# Side-chain substitutions in a minibinder against a Chryseolinea receiver domain

The target was a response regulator receiver domain-containing protein from Chryseolinea, with the sequence: MTKEQKLDLVLLIDDDDVVNILNTIMLRQTGQVESILAIQSAEKALETLSTFQRENKWPALIFVDINMPGMDGWEFIDQFRENFSPYKQKCVICLLSSSLDPRDKQKATQSDMVDHYASKPLTKEVVHTLWKKYVDFVTT

The starting design was a helical minibinder of 69 residues: QRRSPEELARRLAALYRESVSLAEWYEELFEQARGSFPISVAEFDALSDEEKFLYLVEYARREQERALQ

Structure prediction before any mutation:
């Protein structure tokens, strides 16, 4: 990985704070991330994105767990499309799952909002893949 | 639901003990992380498993809270 392009902000959306802790440590270990914000509900994440929009601030990567109580990861994707679609070109969105259900993988492949589908917890390999997608996205 | 750092550390220690594949992932993480902390490698290695997890939880929480500033 080049060390010259940093990810200014990464958003972790998972109701399980154990998972958010593990993913934070992995992201920090890459040396590629400046700020990491962990949020434990999809509803709060949408509120936070609305605030970022008003502050002219936006995450480079968004990781969202599929299975969350209340609003789940797919409902989050639907709300993102409805409320923030013009901002999709500014970030890379990855859905996370504890198990890689083929139905969720197929749905992720067909979504215009989802750039990647991976198991949790994060690995350095997944973070590198998404970093490359982000760099390609913002340089094209 | 946001747990206390001590509760998180106990939960992580329990998961480490309960799952061989997750324990292997955690061992890789410990190896990668030990040089990144403001304590010496020898000091980190001398910690019990729960103390190591508490340190990691507090480290991660500090990094997450920096994003709110």

The site centred on a target helix that presented hydrophobic Val18, Ile21, Leu22, Ile25 and Met26 among polar Asp17, Asn20, Thr24, Arg28 and Gln29. It was bordered by strand residues Ser35 to Ala38 and by loops carrying Asp16 and Pro121 to Thr123. All structures and binding outcomes were computed, and none was measured. Each round altered the best design so far, called the parent, and was compared with it.

## The second helix and the N-terminal loop

The first round combined Ser4 to Pro with Gln32 to Phe, and predicted affinity rose. Position 4, in the binder's N-terminal loop, had no lasting target contact in either form. In the second helix, Gln32 had only grazed target Met26, Gln29 and Lys124, whereas Phe32 packed against Ile25, Arg28 and Gln29. An aromatic ring suits both a hydrophobic side chain and the aliphatic stems of polar ones, although its contribution could not be separated here from the proline's. Binder Glu28 also gained a backbone hydrogen bond with target Gln29. Both substitutions were retained.

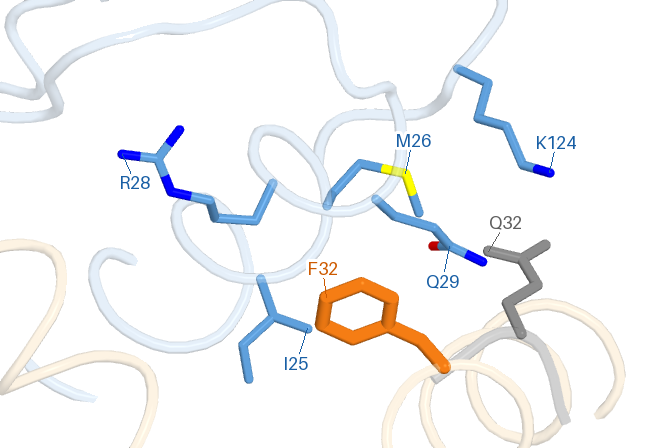
Gln32 to Phe beside target Ile25, Met26, Arg28, Gln29 and Lys124, with the old side chain gray, the new one orange and target residues blue. Each close-up shows one of several predicted models, with close polar atoms joined by dashes; the discussion ignores those that don't recur across predictions.

Ala23 to Arg, in the same helix, gave a better predicted binder and was carried forward. Neither residue touched the target consistently, so the contacts did not explain the gain.

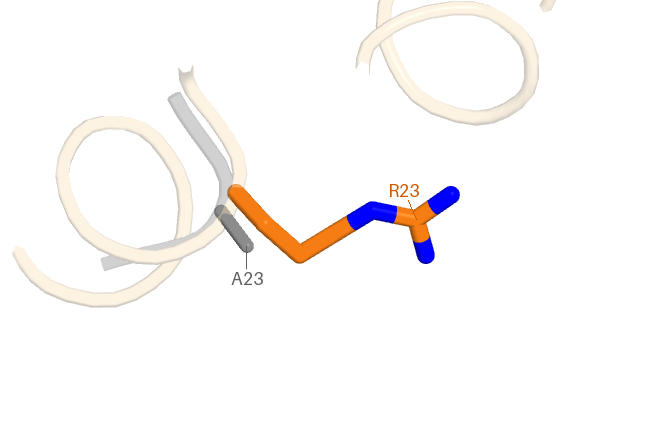
Ala23 to Arg, with no target residue near enough to draw.

With Arg2 to Asn, predicted affinity fell, and the parent was kept. Both residues only brushed target Asp17 and Gln40, while binder Tyr26 gained packing on target Leu22. Removing a positive charge near an aspartate may have cost some longer-range attraction.

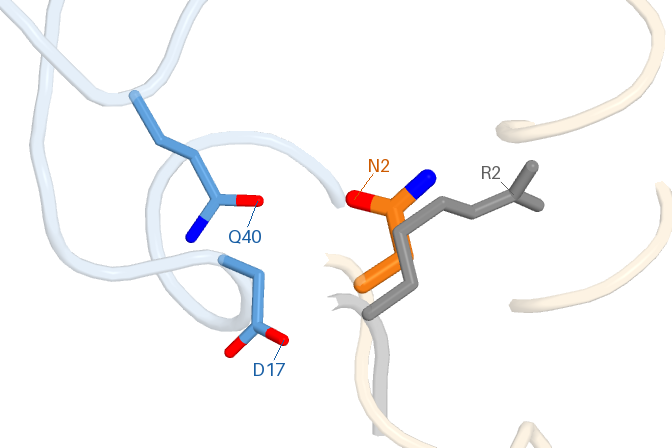
Arg2 to Asn near target Asp17 and Gln40.

## The fourth helix, the central loop and the periphery

Tyr59 to Phe, in the fourth helix, was predicted to weaken binding and was discarded. The ring still lay against target Arg28 without its hydroxyl, which may have suited this polar neighbourhood. Elsewhere, the binder's N-terminal region gained packing on target Asp17 and Val18, but binder Leu22 lost contact with target Pro121.

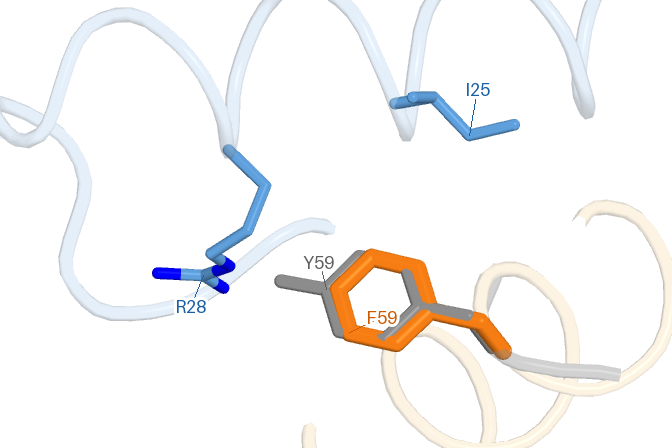
Tyr59 to Phe beside target Ile25 and Arg28.

Ser21 to Gly yielded a design expected to be a stronger binder, and it became the parent. This position, in the central loop between the first two helices, had no stable target contact before or after. Glycine tolerates backbone angles that other residues disfavor, so it may have eased the turn.

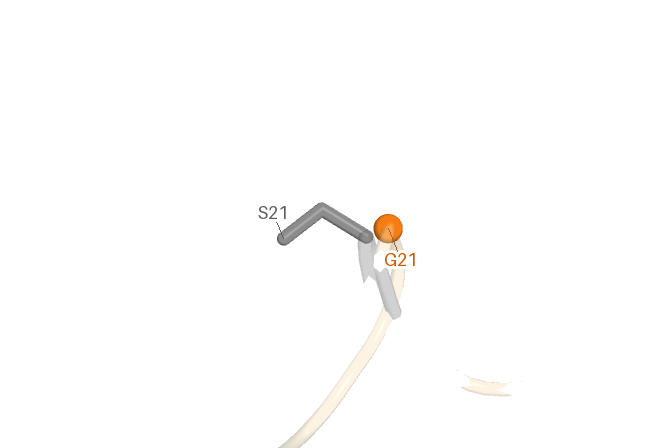
Ser21 to Gly, with no target residue in drawing range.

Glu28 to Trp and Leu68 to Met together produced a much poorer predicted binder, and neither was kept. Trp28 packed on target Met26 and Gln29 in place of the backbone hydrogen bond with Gln29. Near the C-terminus, Met68 rested on target Leu37 as leucine had. Binder Leu29 lost target Met26, and Phe32 lost target Arg28, suggesting that the bulky indole disturbed its neighbours, though the methionine was not tested separately.

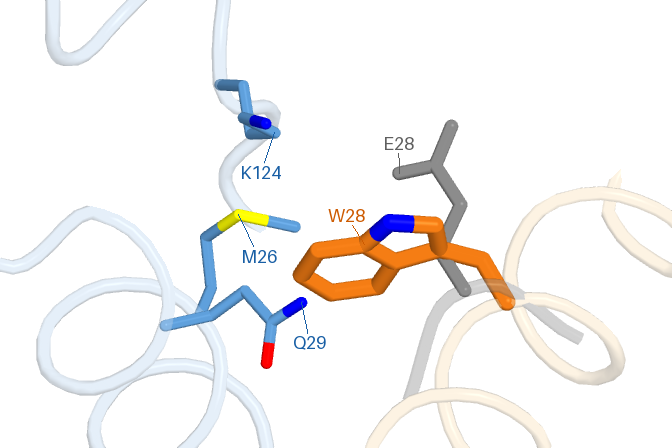
Glu28 to Trp beside target Met26, Gln29 and Lys124.

Gln64 to Asn left predicted affinity about the same and was not adopted. From the fourth helix, glutamine had hydrogen-bonded to target Thr24 and the Asn20 backbone while packing on Ala38. The shorter amide bonded to the Ala38 backbone instead. Nearby, binder Tyr59 took up packing on target Ile25 as Ala60 lost it, and Glu63 shifted its packing from target Arg28 to Thr24. These exchanges appeared to balance.

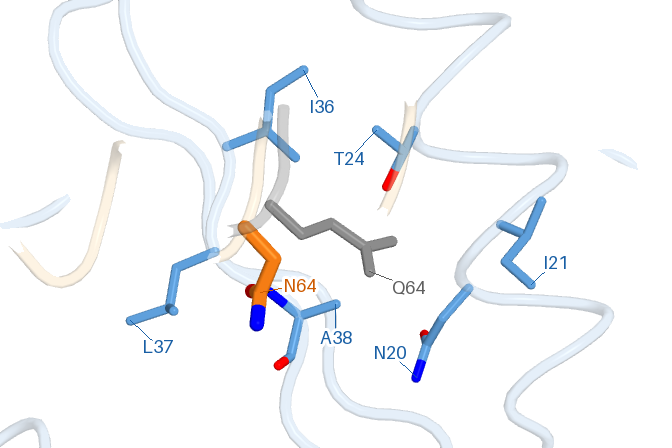
Gln64 to Asn among target Asn20, Ile21, Thr24, Ile36, Leu37 and Ala38.

Predicted affinity was higher after Val20 to Pro, which joined the parent. Neither residue at this central loop position engaged the target steadily. Proline restricts the backbone and might have helped to fix the loop's shape, but the contacts offered no direct explanation.

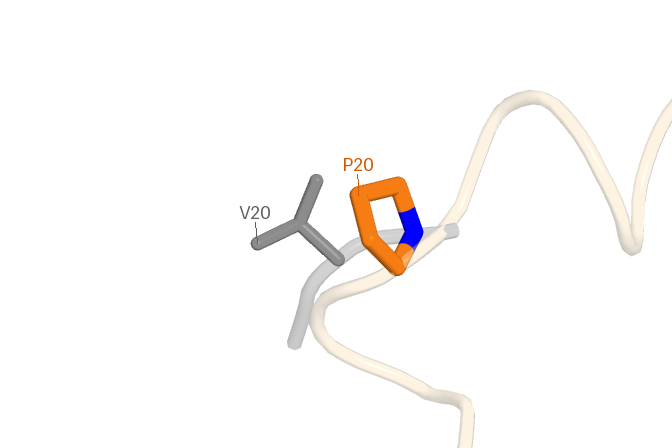
Val20 to Pro, with no target residue close enough to show.

Gln64 to Asn was then tried on the proline-containing parent, and predicted affinity was essentially unchanged. Asn64 again exchanged the bonds to target Asn20 and Thr24 for one to the Ala38 backbone, this time also packing on Ala38. This polar edge seemed to accept either amide, and glutamine stayed.

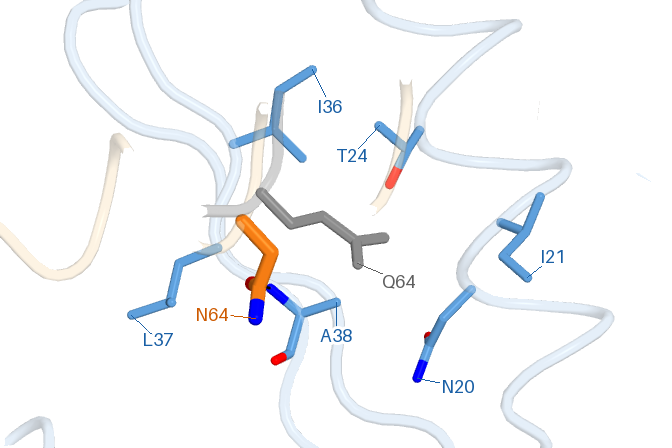
Gln64 to Asn in the proline-containing parent, with target Asn20, Ile21, Thr24, Ile36, Leu37 and Ala38.

Binder Leu22 to Val was predicted to weaken binding greatly and was rejected. Leucine had reached from the central loop to target Pro121, whereas the shorter valine held no steady contact. The second helix suffered too: Trp25 lost its hydrogen bond to the target Leu122 backbone, Leu29 lost target Met26, and Phe32 lost target Ile25. The leucine therefore seemed to help seat that helix.

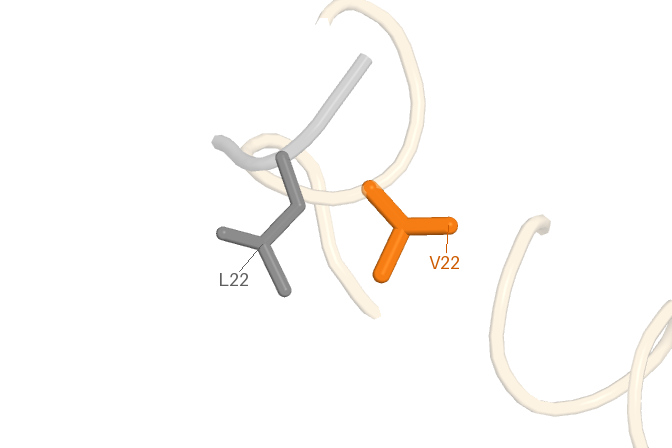
Binder Leu22 to Val, with the old binder overlaid on the new pose and no target residue near enough to draw.

## Along the target helix

Leu56 to Glu, in the fourth helix, made predicted affinity fall sharply, so leucine remained. Glutamate still packed on target Ile25 and added a salt bridge with Arg28. However, binder Leu22 and Trp25 both lost target Pro121, and Leu12 lost target Val18. The cost of placing a carboxylate against a hydrophobic surface probably outweighed the new ion pair.

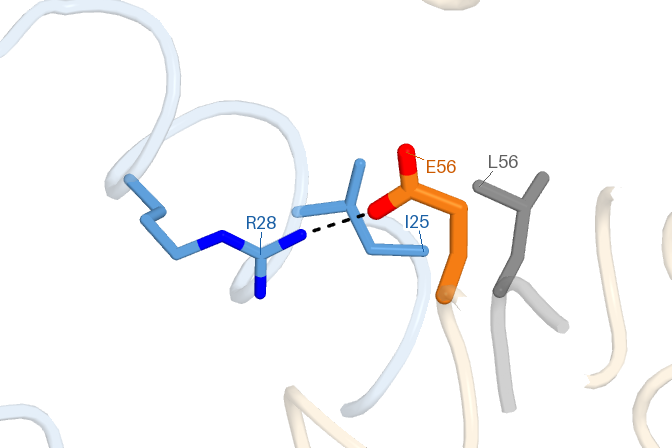
Leu56 to Glu beside target Ile25 and Arg28.

Arg11 to Tyr, in the first helix, gave a poorer predicted binder and was dropped. Both side chains packed on target Val18, and binder Arg3 and Arg61 even gained contacts with target Asp17. The contacts thus left the decline unexplained, although a positive charge may have been useful near target Asp16 and Asp17.

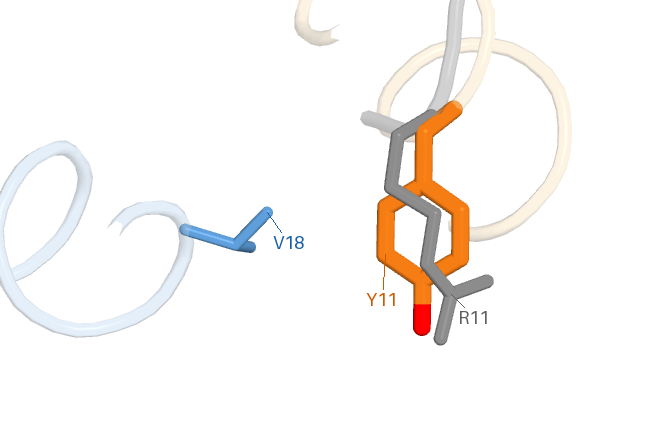
Arg11 to Tyr against target Val18.

Leu15 to Lys, one turn further along, made little difference to predicted affinity and was not retained. Leucine had scarcely reached target Val18, while lysine packed on target Leu22, presumably through its aliphatic stem. That gain may have been offset by losses elsewhere, including the packing of binder Phe32 on target Ile25.

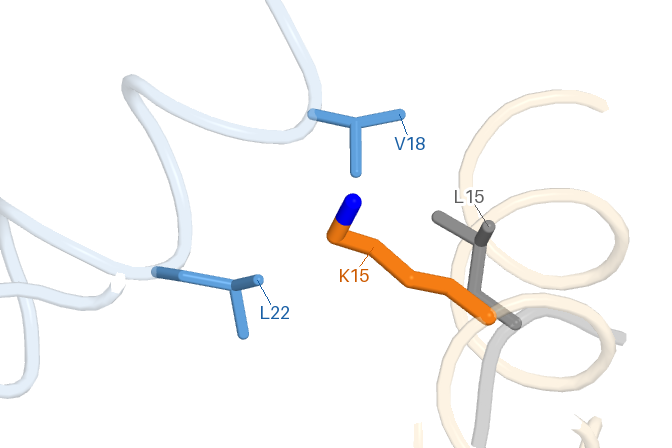
Leu15 to Lys near target Val18 and Leu22.

After Phe32 to Leu, the design was expected to be a far weaker binder, and phenylalanine was kept. Leucine touched the same target residues, Ile25, Arg28 and Gln29, but binder Glu28 lost its backbone hydrogen bond with Gln29. Hydrophobicity alone was apparently insufficient, and the broad, flat ring probably covered this surface better than either leucine or the original glutamine.

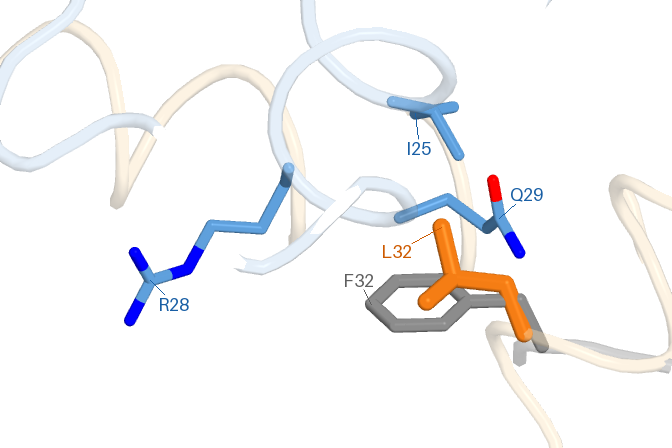
Phe32 to Leu against target Ile25, Arg28 and Gln29.

Arg3 to Trp was paired with Trp25 to Met, and predicted affinity was much lower. Trp3 exchanged the salt bridges to target Asp16 and Asp17 for packing and a backbone hydrogen bond at Asp17. Met25 kept target Met26 and Pro121 but lost target Leu22 and, lacking the indole NH, the hydrogen bond to the Leu122 backbone. Either substitution could have caused the decline, and both were discarded.

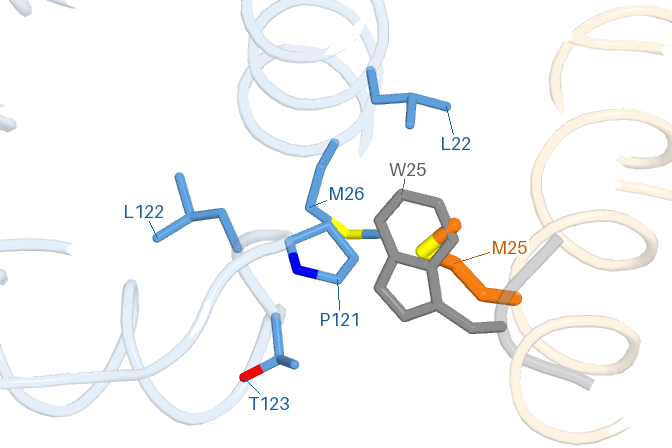
Trp25 to Met among target Leu22, Met26, Pro121, Leu122 and Thr123.

Leu29 to Phe with Ala60 to Val resulted in a considerably poorer predicted binder, and the parent stood. In the second helix, Phe29 kept target Ile25 but traded Met26 for Gln29. In the fourth, Val60 kept target Ile21 and Thr24 but lost Ile25. Binder Leu22, Trp25 and Phe32 also lost contacts. Extra bulk at already packed positions may have pushed the surfaces out of register, though neither substitution was isolated.

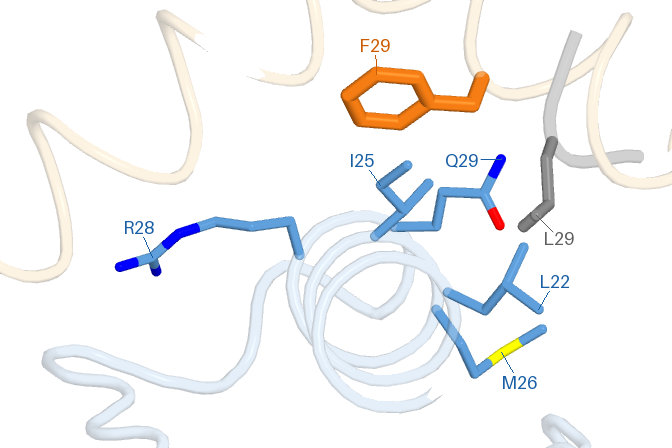
Leu29 to Phe among target Leu22, Ile25, Met26, Arg28 and Gln29.

Ala33 to Val, in the second helix, was predicted to strengthen binding and was retained. Alanine had made no persistent contact, whereas valine reached target Ile25, plausibly filling spare room beside it. The gain came despite the loss of the salt bridge from binder Arg3 to target Asp16 and the hydrogen bond from Gln64 to the target Asn20 backbone.

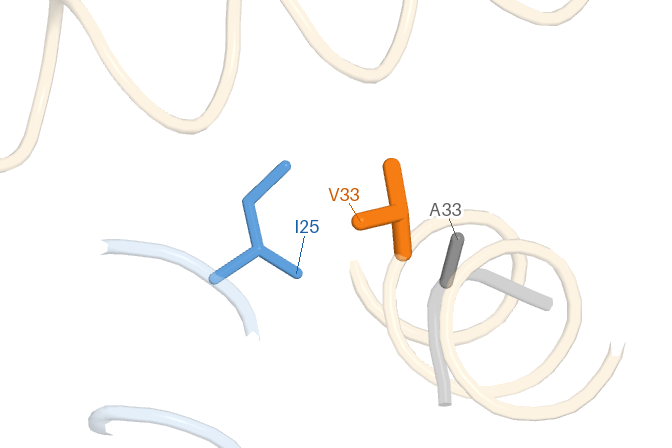
Ala33 to Val beside target Ile25.

## The interface as a whole

The best design carried Ser4 to Pro, Val20 to Pro, Ser21 to Gly, Ala23 to Arg, Gln32 to Phe and Ala33 to Val. Its predicted affinity was far higher than that of the starting design, and its interface was modelled with confidence.

Its sequence was: QRRPPEELARRLAALYRESPGLREWYEELFEFVRGSFPISVAEFDALSDEEKFLYLVEYARREQERALQ

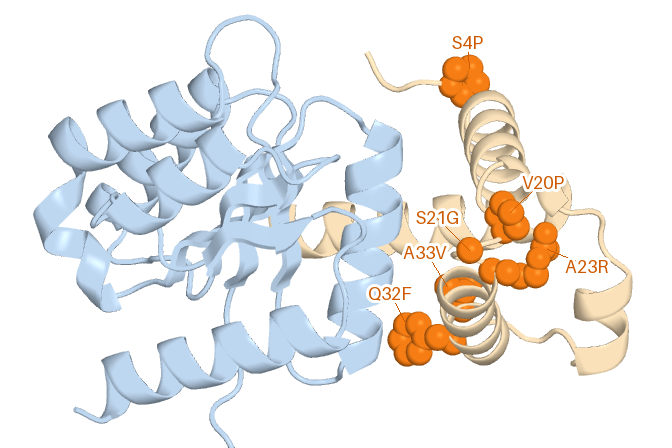
The final complex, with the target pale blue, the binder pale orange and side chains that differ from the start as orange spheres.

The predictions favored a close hydrophobic fit around target Ile25, supplied by binder Leu29, Val33, Leu56 and a small Ala60, with an aromatic ring at position 32 extending over target Arg28 and Gln29. Toward target Pro121, they favored the reach of leucine at binder position 22, alongside Trp25, which both packed and hydrogen-bonded to the target backbone. At the margins, they preferred arginine at positions 2 and 11, near the target's aspartates, and tyrosine at 59, against target Arg28, while accepting either amide at 64. Pro20, Gly21 and Arg23 were favored without touching the target, perhaps through the binder's own shape.

The predictions argued against a charge at binder position 56, even one that formed a salt bridge, and against smaller side chains at 22 or 32. Added bulk at 28, 29 or 60 and replacement of Arg3 or Trp25 also appeared risky, although those substitutions were tested only in pairs.